Designing a nanobody against an Acinetobacter Imm45 family immunity protein

How can a binder cover aromatic and aliphatic side chains while also satisfying the carboxylates and backbone groups among them? This is the problem a nanobody faces at a site on an Imm45 family immunity protein from Acinetobacter. Binding has not been measured, and every structure and outcome here comes from a structure prediction model.

Target: MNWSKLVDNPNIRIQRGMLFKFEKKYPFKEEVIMMTCEEGFNPFGLGLISLTGAQAGDNMYTLFPNEATRNGLMSKSLIENWNEWVYPNCNINEVMIHEGLSAHEL

Starting nanobody: QVQLQESGGGLVQAGGSLRLSCAASGSIAGIIRVGWYRQAPGKQREFVAISINRYIKYAGSVKGRFTISRDNAKNTVYLQMNSLEPEDTAVYYCNVADPFDSYWGQGTQVTVSA

The two are predicted to dock like this:
Amino acid sequence: MNWSKLVDNPNIRIQRGMLFKFEKKYPFKEEVIMMTCEEGFNPFGLGLISLTGAQAGDNMYTLFPNEATRNGLMSKSLIENWNEWVYPNCNINEVMIHEGLSAHEL
Amino acid sequence: QVQLQESGGGLVQAGGSLRLSCAASGSIAGIIRVGWYRQAPGKQREFVAISINRYIKYAGSVKGRFTISRDNAKNTVYLQMNSLEPEDTAVYYCNVADPFDSYWGQGTQVTVSA
Repeated sequence: MNWSKLVDNPNIRIQRGMLFKFEKKYPFKEEVIMMTCEEGFNPFGLGLISLTGAQAGDNMYTLFPNEATRNGLMSKSLIENWNEWVYPNCNINEVMIHEGLSAHEL
Repeated sequence: QVQLQESGGGLVQAGGSLRLSCAASGSIAGIIRVGWYRQAPGKQREFVAISINRYIKYAGSVKGRFTISRDNAKNTVYLQMNSLEPEDTAVYYCNVADPFDSYWGQGTQVTVSA
């Protein structure tokens, strides 16, 4: 399992299938894993779906703005906009990224 | 915990308008996804409108007639419903979600008479 801090990887392209793990600490510690997913016929559609918790497998949790994805979304841009695009109530320095699951890891 | 309360439902004639409000009892500062759903008697709950970040989508049957909006200062989500038709009769539910939890209101009845 090759989790690393998102902030330690500022120069990678965010691609479908990549995973993000982060947590809230209040009122109780709880962790979520989300996966980068394409949105079908939206020409620049890229966002996150939940893989864990009560919303696992539901519709797209969030979509990144088209201006951010048009020429490929770089991780630096996601880091800078995490609070607006994903979740403001976690510490960006604690967000973990993974290149994606393979079947043997499950 | 966030509690949601819808209001603004009622009886209206076809062609009329209603504005639904969904007030949150607590902070929705981390809320990226807000939506409206409806359920007619004997049917499954169906999607009406969703706002995700700045992306907005409507069900085909309401597109052009309904408008979702939110006022973050008031912790309130709205559904403006114009040109109402009898098939819009349903209980309308608001939904908000952060990465960890999804919250539903109790619903408000909208009845559109011919």

Numbering is sequential along each chain and follows no antibody scheme. Substitutions are always in the binder, and each mutant is compared with its parent, the best design so far.

Binder Ile32 lies against target Tyr61 and Val86, while binder Tyr55 touches target Leu63 and hydrogen-bonds to Glu39. What does Ile32Leu/Tyr55Lys do? Predicted affinity rises, and this mutant becomes the parent. The leucine also reaches target Trp85. The lysine keeps the Leu63 contact, forms a salt bridge with target Glu39, and hydrogen-bonds to Asn66 and the Phe64 backbone. Charge pairing and broader packing may both contribute.

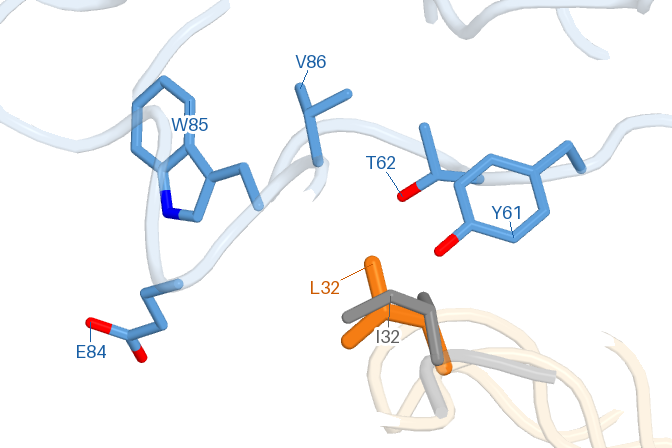
Ile32Leu, with the old side chain gray, the new one orange, and target residues including Tyr61, Trp85 and Val86 blue. Each close-up shows one of several predicted models, with close polar atoms joined by dashes; the text follows the consensus of the predictions, so the two can differ.

In the binder's CDR3, Ala97 grazes target Gln55, the Asp98 backbone bonds to it, and Pro99 and Phe100 cover a patch around target Phe22 and Tyr87. How does Ala97Val/Asp98Asn/Pro99Lys/Phe100Leu fare? It scores far below the parent. The model finds no reliable pose, possibly because a largely nonpolar contact gains a charge and loses an aromatic ring.

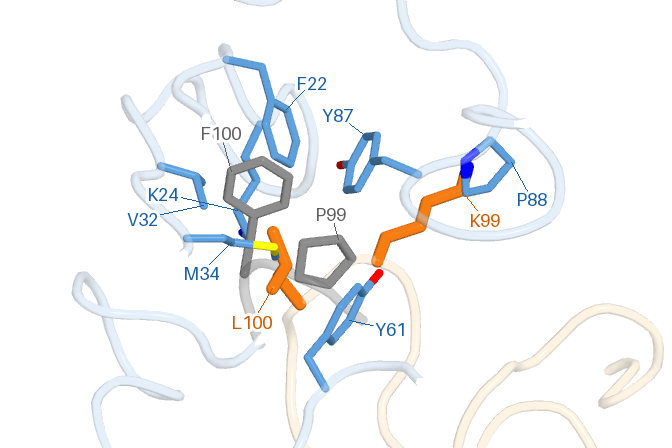
Pro99Lys and Phe100Leu near target Phe22, Met34, Tyr61 and Tyr87.

Binder Arg33 and Arg54 pair with target Asp58 and Glu84 respectively, whereas binder Gly30 and Ser102 only skim the surface. What follows from Gly30Phe/Arg33Gln/Arg54Ala/Ser102Asn? The set is predicted to be neutral, and the parent stays. The salt bridges vanish, but the glutamine bonds to the target's Met60 backbone and the phenylalanine meets target Tyr87 and Pro88, so gains may offset losses.

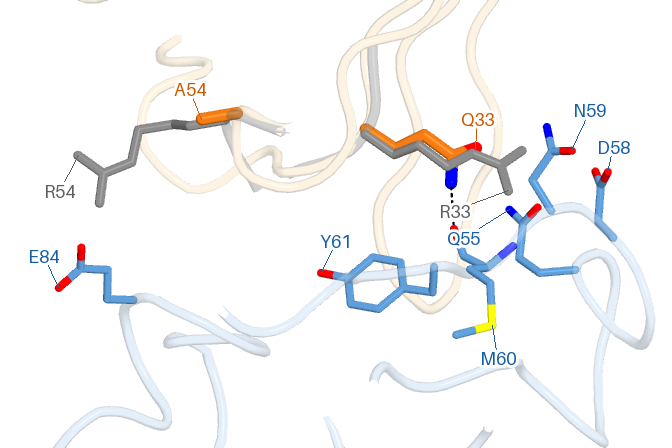
Arg33Gln and Arg54Ala with target Asp58, Met60 and Glu84.

What about Gly30Ser/Lys57Phe, where the glycine brushes target Tyr61 and Pro88 and the lysine has no lasting partner? Predicted binding is stronger, and both substitutions carry forward. The serine rests on target Pro88 and the phenylalanine on target Leu63, probably burying more nonpolar surface.

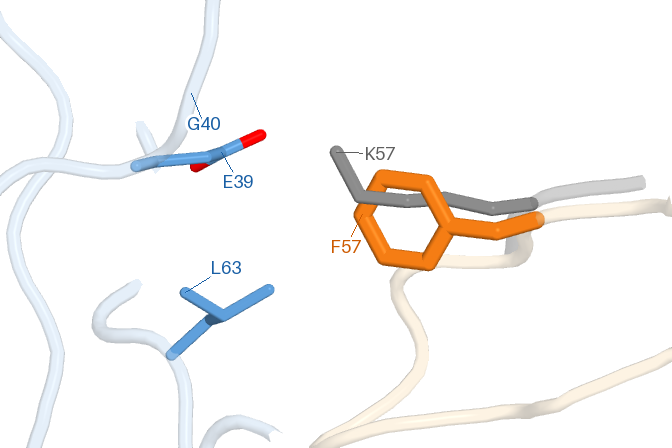
Lys57Phe beside target Glu39 and Leu63.

Binder Leu32 sits on target Tyr61, Trp85 and Val86, binder Lys55 and Phe57 share target Leu63, and binder Ala29 makes no stable contact. How does Ala29Ser/Leu32Asn/Lys55Asn/Phe57Lys compare? Predicted affinity falls sharply. Binder Asn32 finds hydrogen bonds to target Gln55 and the Tyr61 backbone but leaves Trp85 and Val86. The bridge to target Glu39 and most packing on Leu63 also go, losses that the new bonds apparently cannot repay.

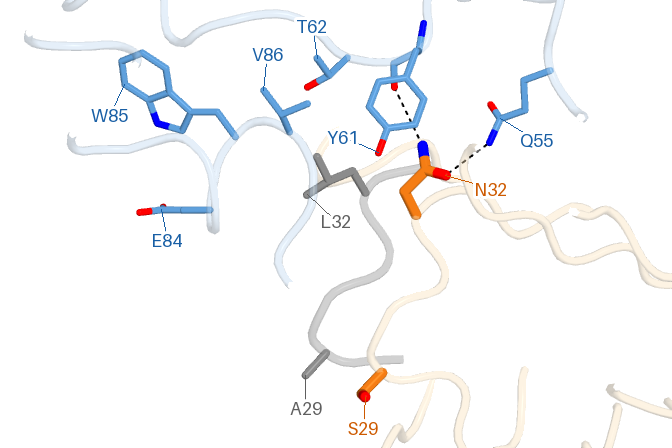
Leu32Asn and Ala29Ser with target Gln55, Tyr61, Trp85 and Val86.

Binder Arg33 pairs with target Asp58, binder Asn53 bonds to the target's Leu63 backbone, and binder Pro99 and Phe100 cover the target's Phe22 patch. What is expected of Arg33Ile/Asn53Val/Pro99Leu/Phe100Leu? It is predicted to be strongly deleterious. No dependable pose emerges to separate the causes, though aliphatic side chains can supply neither the original polar bonds nor the ring shapes.

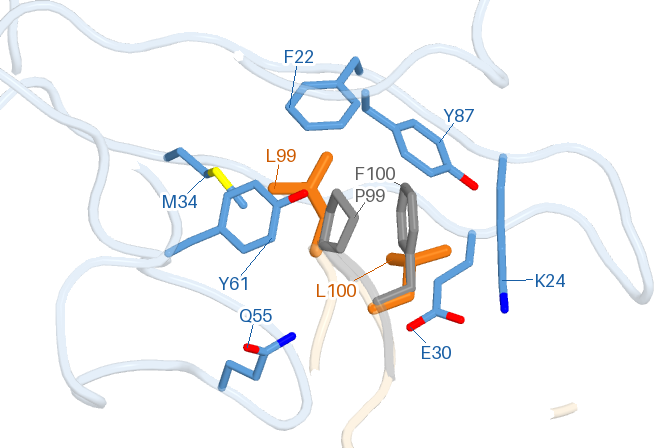
Pro99Leu and Phe100Leu, overlaid on the parent's pose, near target Phe22, Met34 and Tyr87.

Does Asn53Gln/Phe100Trp, which enlarges the residues facing the target's Leu63 backbone and Phe22 patch, change the prediction? The mutant scores below the parent. The tryptophan keeps most of the patch and bonds to the target's Glu30 backbone. The glutamine shifts to target Glu84 and Trp85, while binder Leu32 loses Trp85. Extra bulk may disturb the fit, but the contacts give no clear explanation.

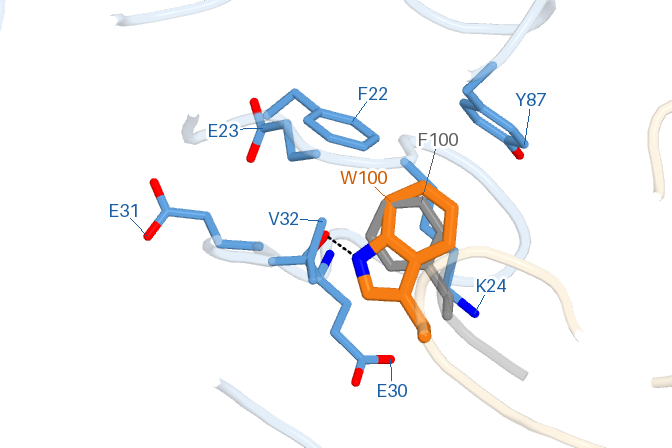
Phe100Trp among target Phe22, Lys24, Glu30 and Tyr87.

With binder Leu32 against target Tyr61, Trp85 and Val86, and binder Lys55 paired with target Glu39, what does the reversion Leu32Ile/Lys55Tyr do? Predicted binding is much weaker. Both new residues remain well packed, and binder Arg54 even gains a salt bridge to target Glu67. Losing the Glu39 pairing may matter, although the contacts hardly account for so large a drop.

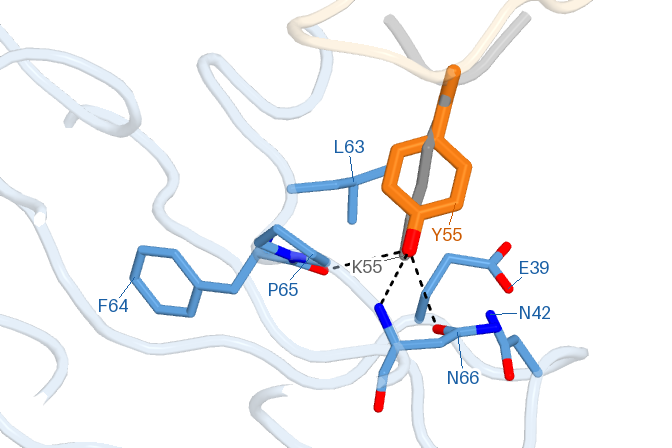
Lys55Tyr beside target Glu39, Leu63, Pro65 and Asn66.

Binder Arg33 engages target Gln55, Asp58 and the Asn59 backbone, and binder Phe57 leans on target Leu63. Where does Arg33Ser/Phe57Ser land? It scores far below the parent and cannot be placed with confidence. Serine is probably too short to replace either the arginine's polar reach or the ring's packing.

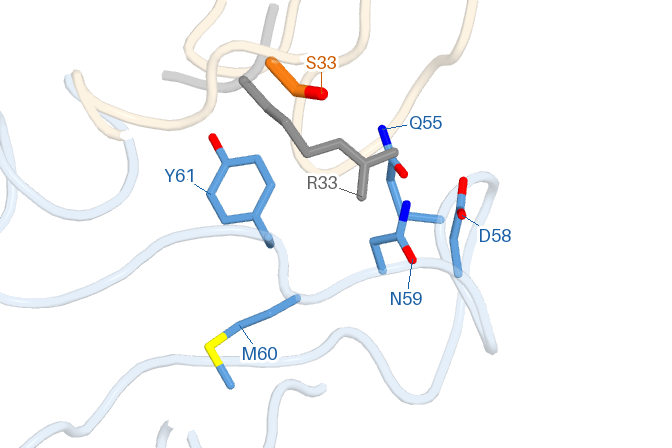
Arg33Ser near target Gln55, Asp58 and Asn59.

Binder Arg33 bridges to target Asp58, binder Asn53 bonds to the target's Leu63 backbone, and binder Arg54 now only grazes target Glu84. Binder Asp101 pairs with target Lys24 but lies near the like-charged Glu30. What comes of Arg33Lys/Asn53Tyr/Arg54Gln/Asp101Ser? The combination is predicted to be beneficial and becomes the parent. The lysine keeps the salt bridge, lies along target Asn59 to Tyr61 and bonds to backbone there. The tyrosine fits against target Pro65, Glu84 and Trp85 and hydrogen-bonds to Glu84. The glutamine touches little, and the serine gives up attraction and repulsion alike. Added packing is a plausible cause, but no substitution is tested alone.

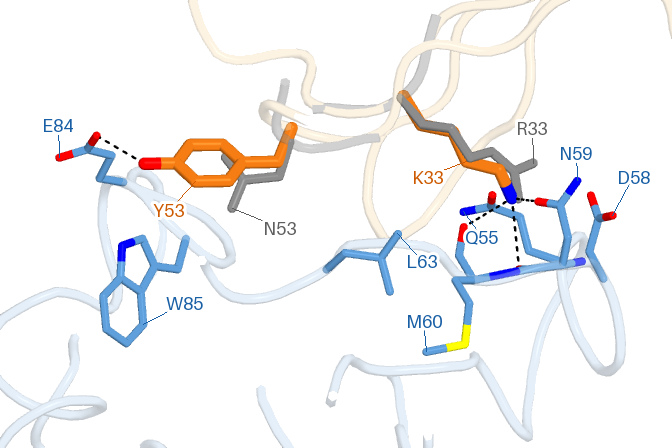
Arg33Lys and Asn53Tyr with target Asp58, Met60, Glu84 and Trp85.

What happens when Tyr53Val/Phe57Gly replaces the rings lying on target Pro65, Glu84, Trp85 and Leu63? Predicted affinity falls. The valine scarcely reaches the target, the glycine holds nothing, and binder Lys33 loses its bridge to target Asp58. Smaller residues seem unable to span the gap.

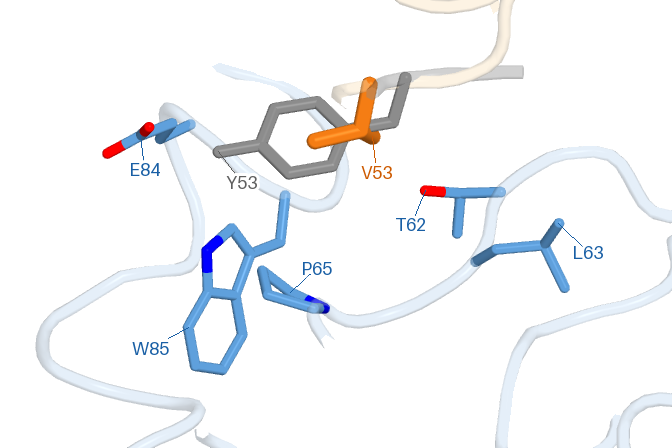
Tyr53Val near target Pro65, Glu84 and Trp85.

Binder Leu32 and Lys33 both contact target Tyr61, and the lysine also pairs with target Asp58. How does Leu32Phe/Lys33Leu perform? Predicted binding is far weaker, with no trustworthy pose. The ring may crowd its neighbors, and a leucine side chain cannot make the lysine's polar bonds.

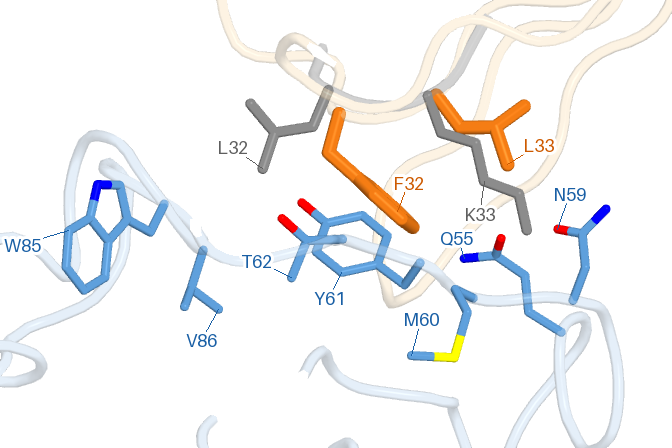
Leu32Phe and Lys33Leu, overlaid on the parent's pose, near target Asn59, Tyr61 and Trp85.

The binder's Tyr53, Phe57 and Phe100 rest by target Trp85, Leu63 and Phe22 respectively, while binder Ser101 brushes target Gln55. What is the effect of Tyr53Asn/Phe57Tyr/Phe100Leu/Ser101Gly? It is predicted to be highly deleterious. The leucine shifts toward target Thr52 and Ala54, leaving Phe22 and Tyr87, and the asparagine trades ring packing for a bond to the target's Leu63 backbone. Lost aromatic contact likely outweighs the new tyrosine's hydrogen bond to target Glu39.

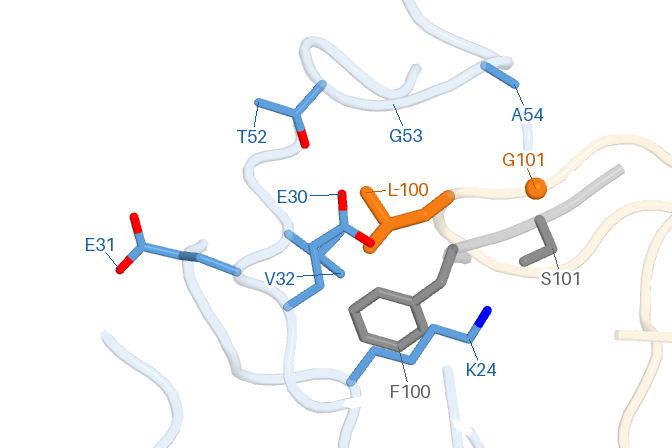
Phe100Leu and Ser101Gly with target Lys24, Val32, Thr52 and Ala54.

Binder Ile52 touches target Met60, Thr62 and Leu63, and binder Pro99 nestles among target Phe22, Met34, Tyr61 and Tyr87. What does Ile52Arg/Pro99Leu bring? Predicted affinity falls steeply, and the binder's placement is uncertain. A charge on mostly nonpolar surface, or the loss of proline's compact, rigid ring, could be responsible.

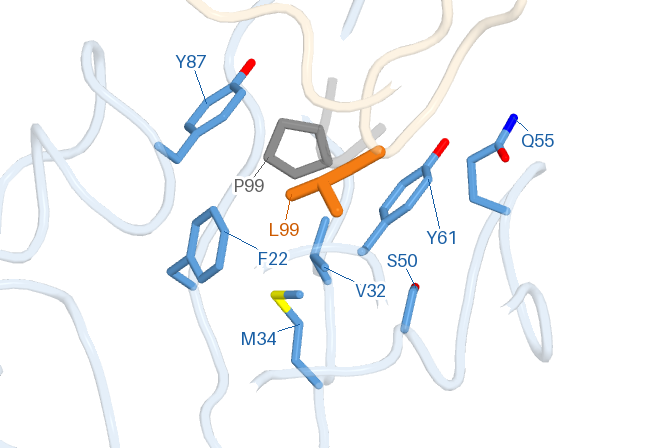
Pro99Leu among target Phe22, Met34, Tyr61 and Tyr87.

The binder's Lys33, Phe57 and Phe100 engage target Asp58, Leu63 and the Phe22 patch respectively, and binder Ile50 just reaches target Asn59. How does Lys33Asn/Ile50Lys/Phe57Met/Phe100Leu rank? It scores far below the parent. The asparagine bonds to the target's Tyr61 backbone but forms no salt bridge, the new lysine adds little, and the methionine makes no lasting contact. The leucine again leaves target Phe22 and Tyr87, suggesting that they prefer an aromatic partner.

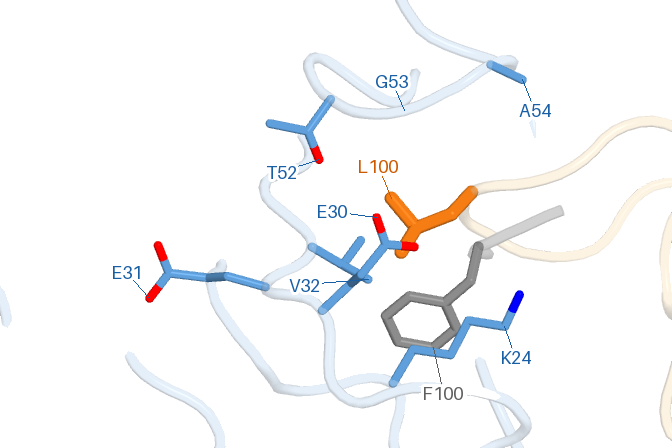
Phe100Leu near target Lys24, Glu30, Val32 and Ala54.

What of Leu32Asn/Phe57Tyr, given that the leucine covers target Tyr61, Trp85 and Val86 and the phenylalanine target Leu63? Predicted binding is weaker. The tyrosine keeps Leu63 and bonds to target Glu39, while the asparagine offers only a bond to the target's Trp85 backbone. Lost nonpolar packing at binder position 32 is the likelier cause, though it is not isolated.

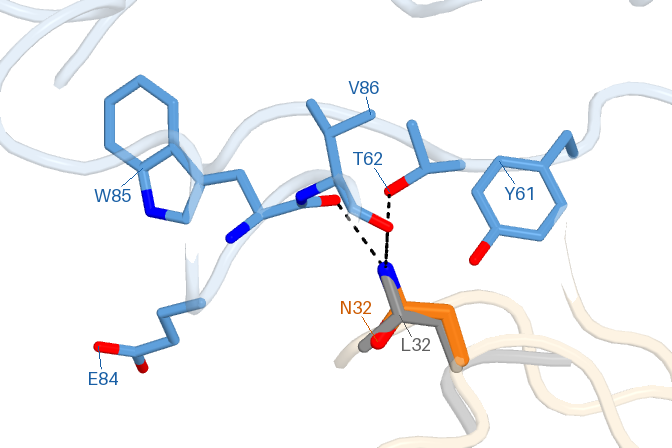
Leu32Asn beside target Tyr61, Trp85 and Val86.

The best design overall carries Gly30Ser/Ile32Leu/Arg33Lys/Asn53Tyr/Arg54Gln/Tyr55Lys/Lys57Phe/Asp101Ser. It scores far above the starting nanobody, and its interface is predicted with confidence.

Final nanobody: QVQLQESGGGLVQAGGSLRLSCAASGSIASILKVGWYRQAPGKQREFVAISIYQKIFYAGSVKGRFTISRDNAKNTVYLQMNSLEPEDTAVYYCNVADPFSSYWGQGTQVTVSA

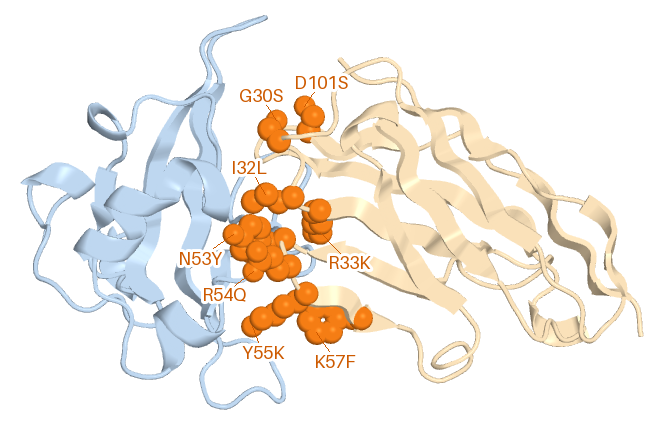
The final complex, with the target pale blue, the binder pale orange, and side chains that differ from the start as orange spheres.

The predictions favor a binder that covers this target's nonpolar patches and reaches the neighboring acids with long side chains. In CDR3, that means Pro99 and Phe100 against target Phe22 and Tyr87. In CDR1, it means Leu32 on target Tyr61, Trp85 and Val86, and a long polar residue at 33. Lysine there reaches target Asp58 and the adjacent backbone, although glutamine is tolerated in one combination. In CDR2, the favored arrangement is nonpolar Ile52 and Phe57 on target Leu63, aromatic Tyr53 by target Glu84 and Trp85, and positive Lys55 opposite target Glu39. Charges at binder positions 54 and 101 appear dispensable.

The predictions disfavor mutants that replace binder Pro99 or Phe100, put asparagine at 32, put a short or purely nonpolar residue at 33, add charge at 52, remove it at 55, or strip the rings from 53 and 57. Because every mutant combines substitutions, each single-position preference remains an inference.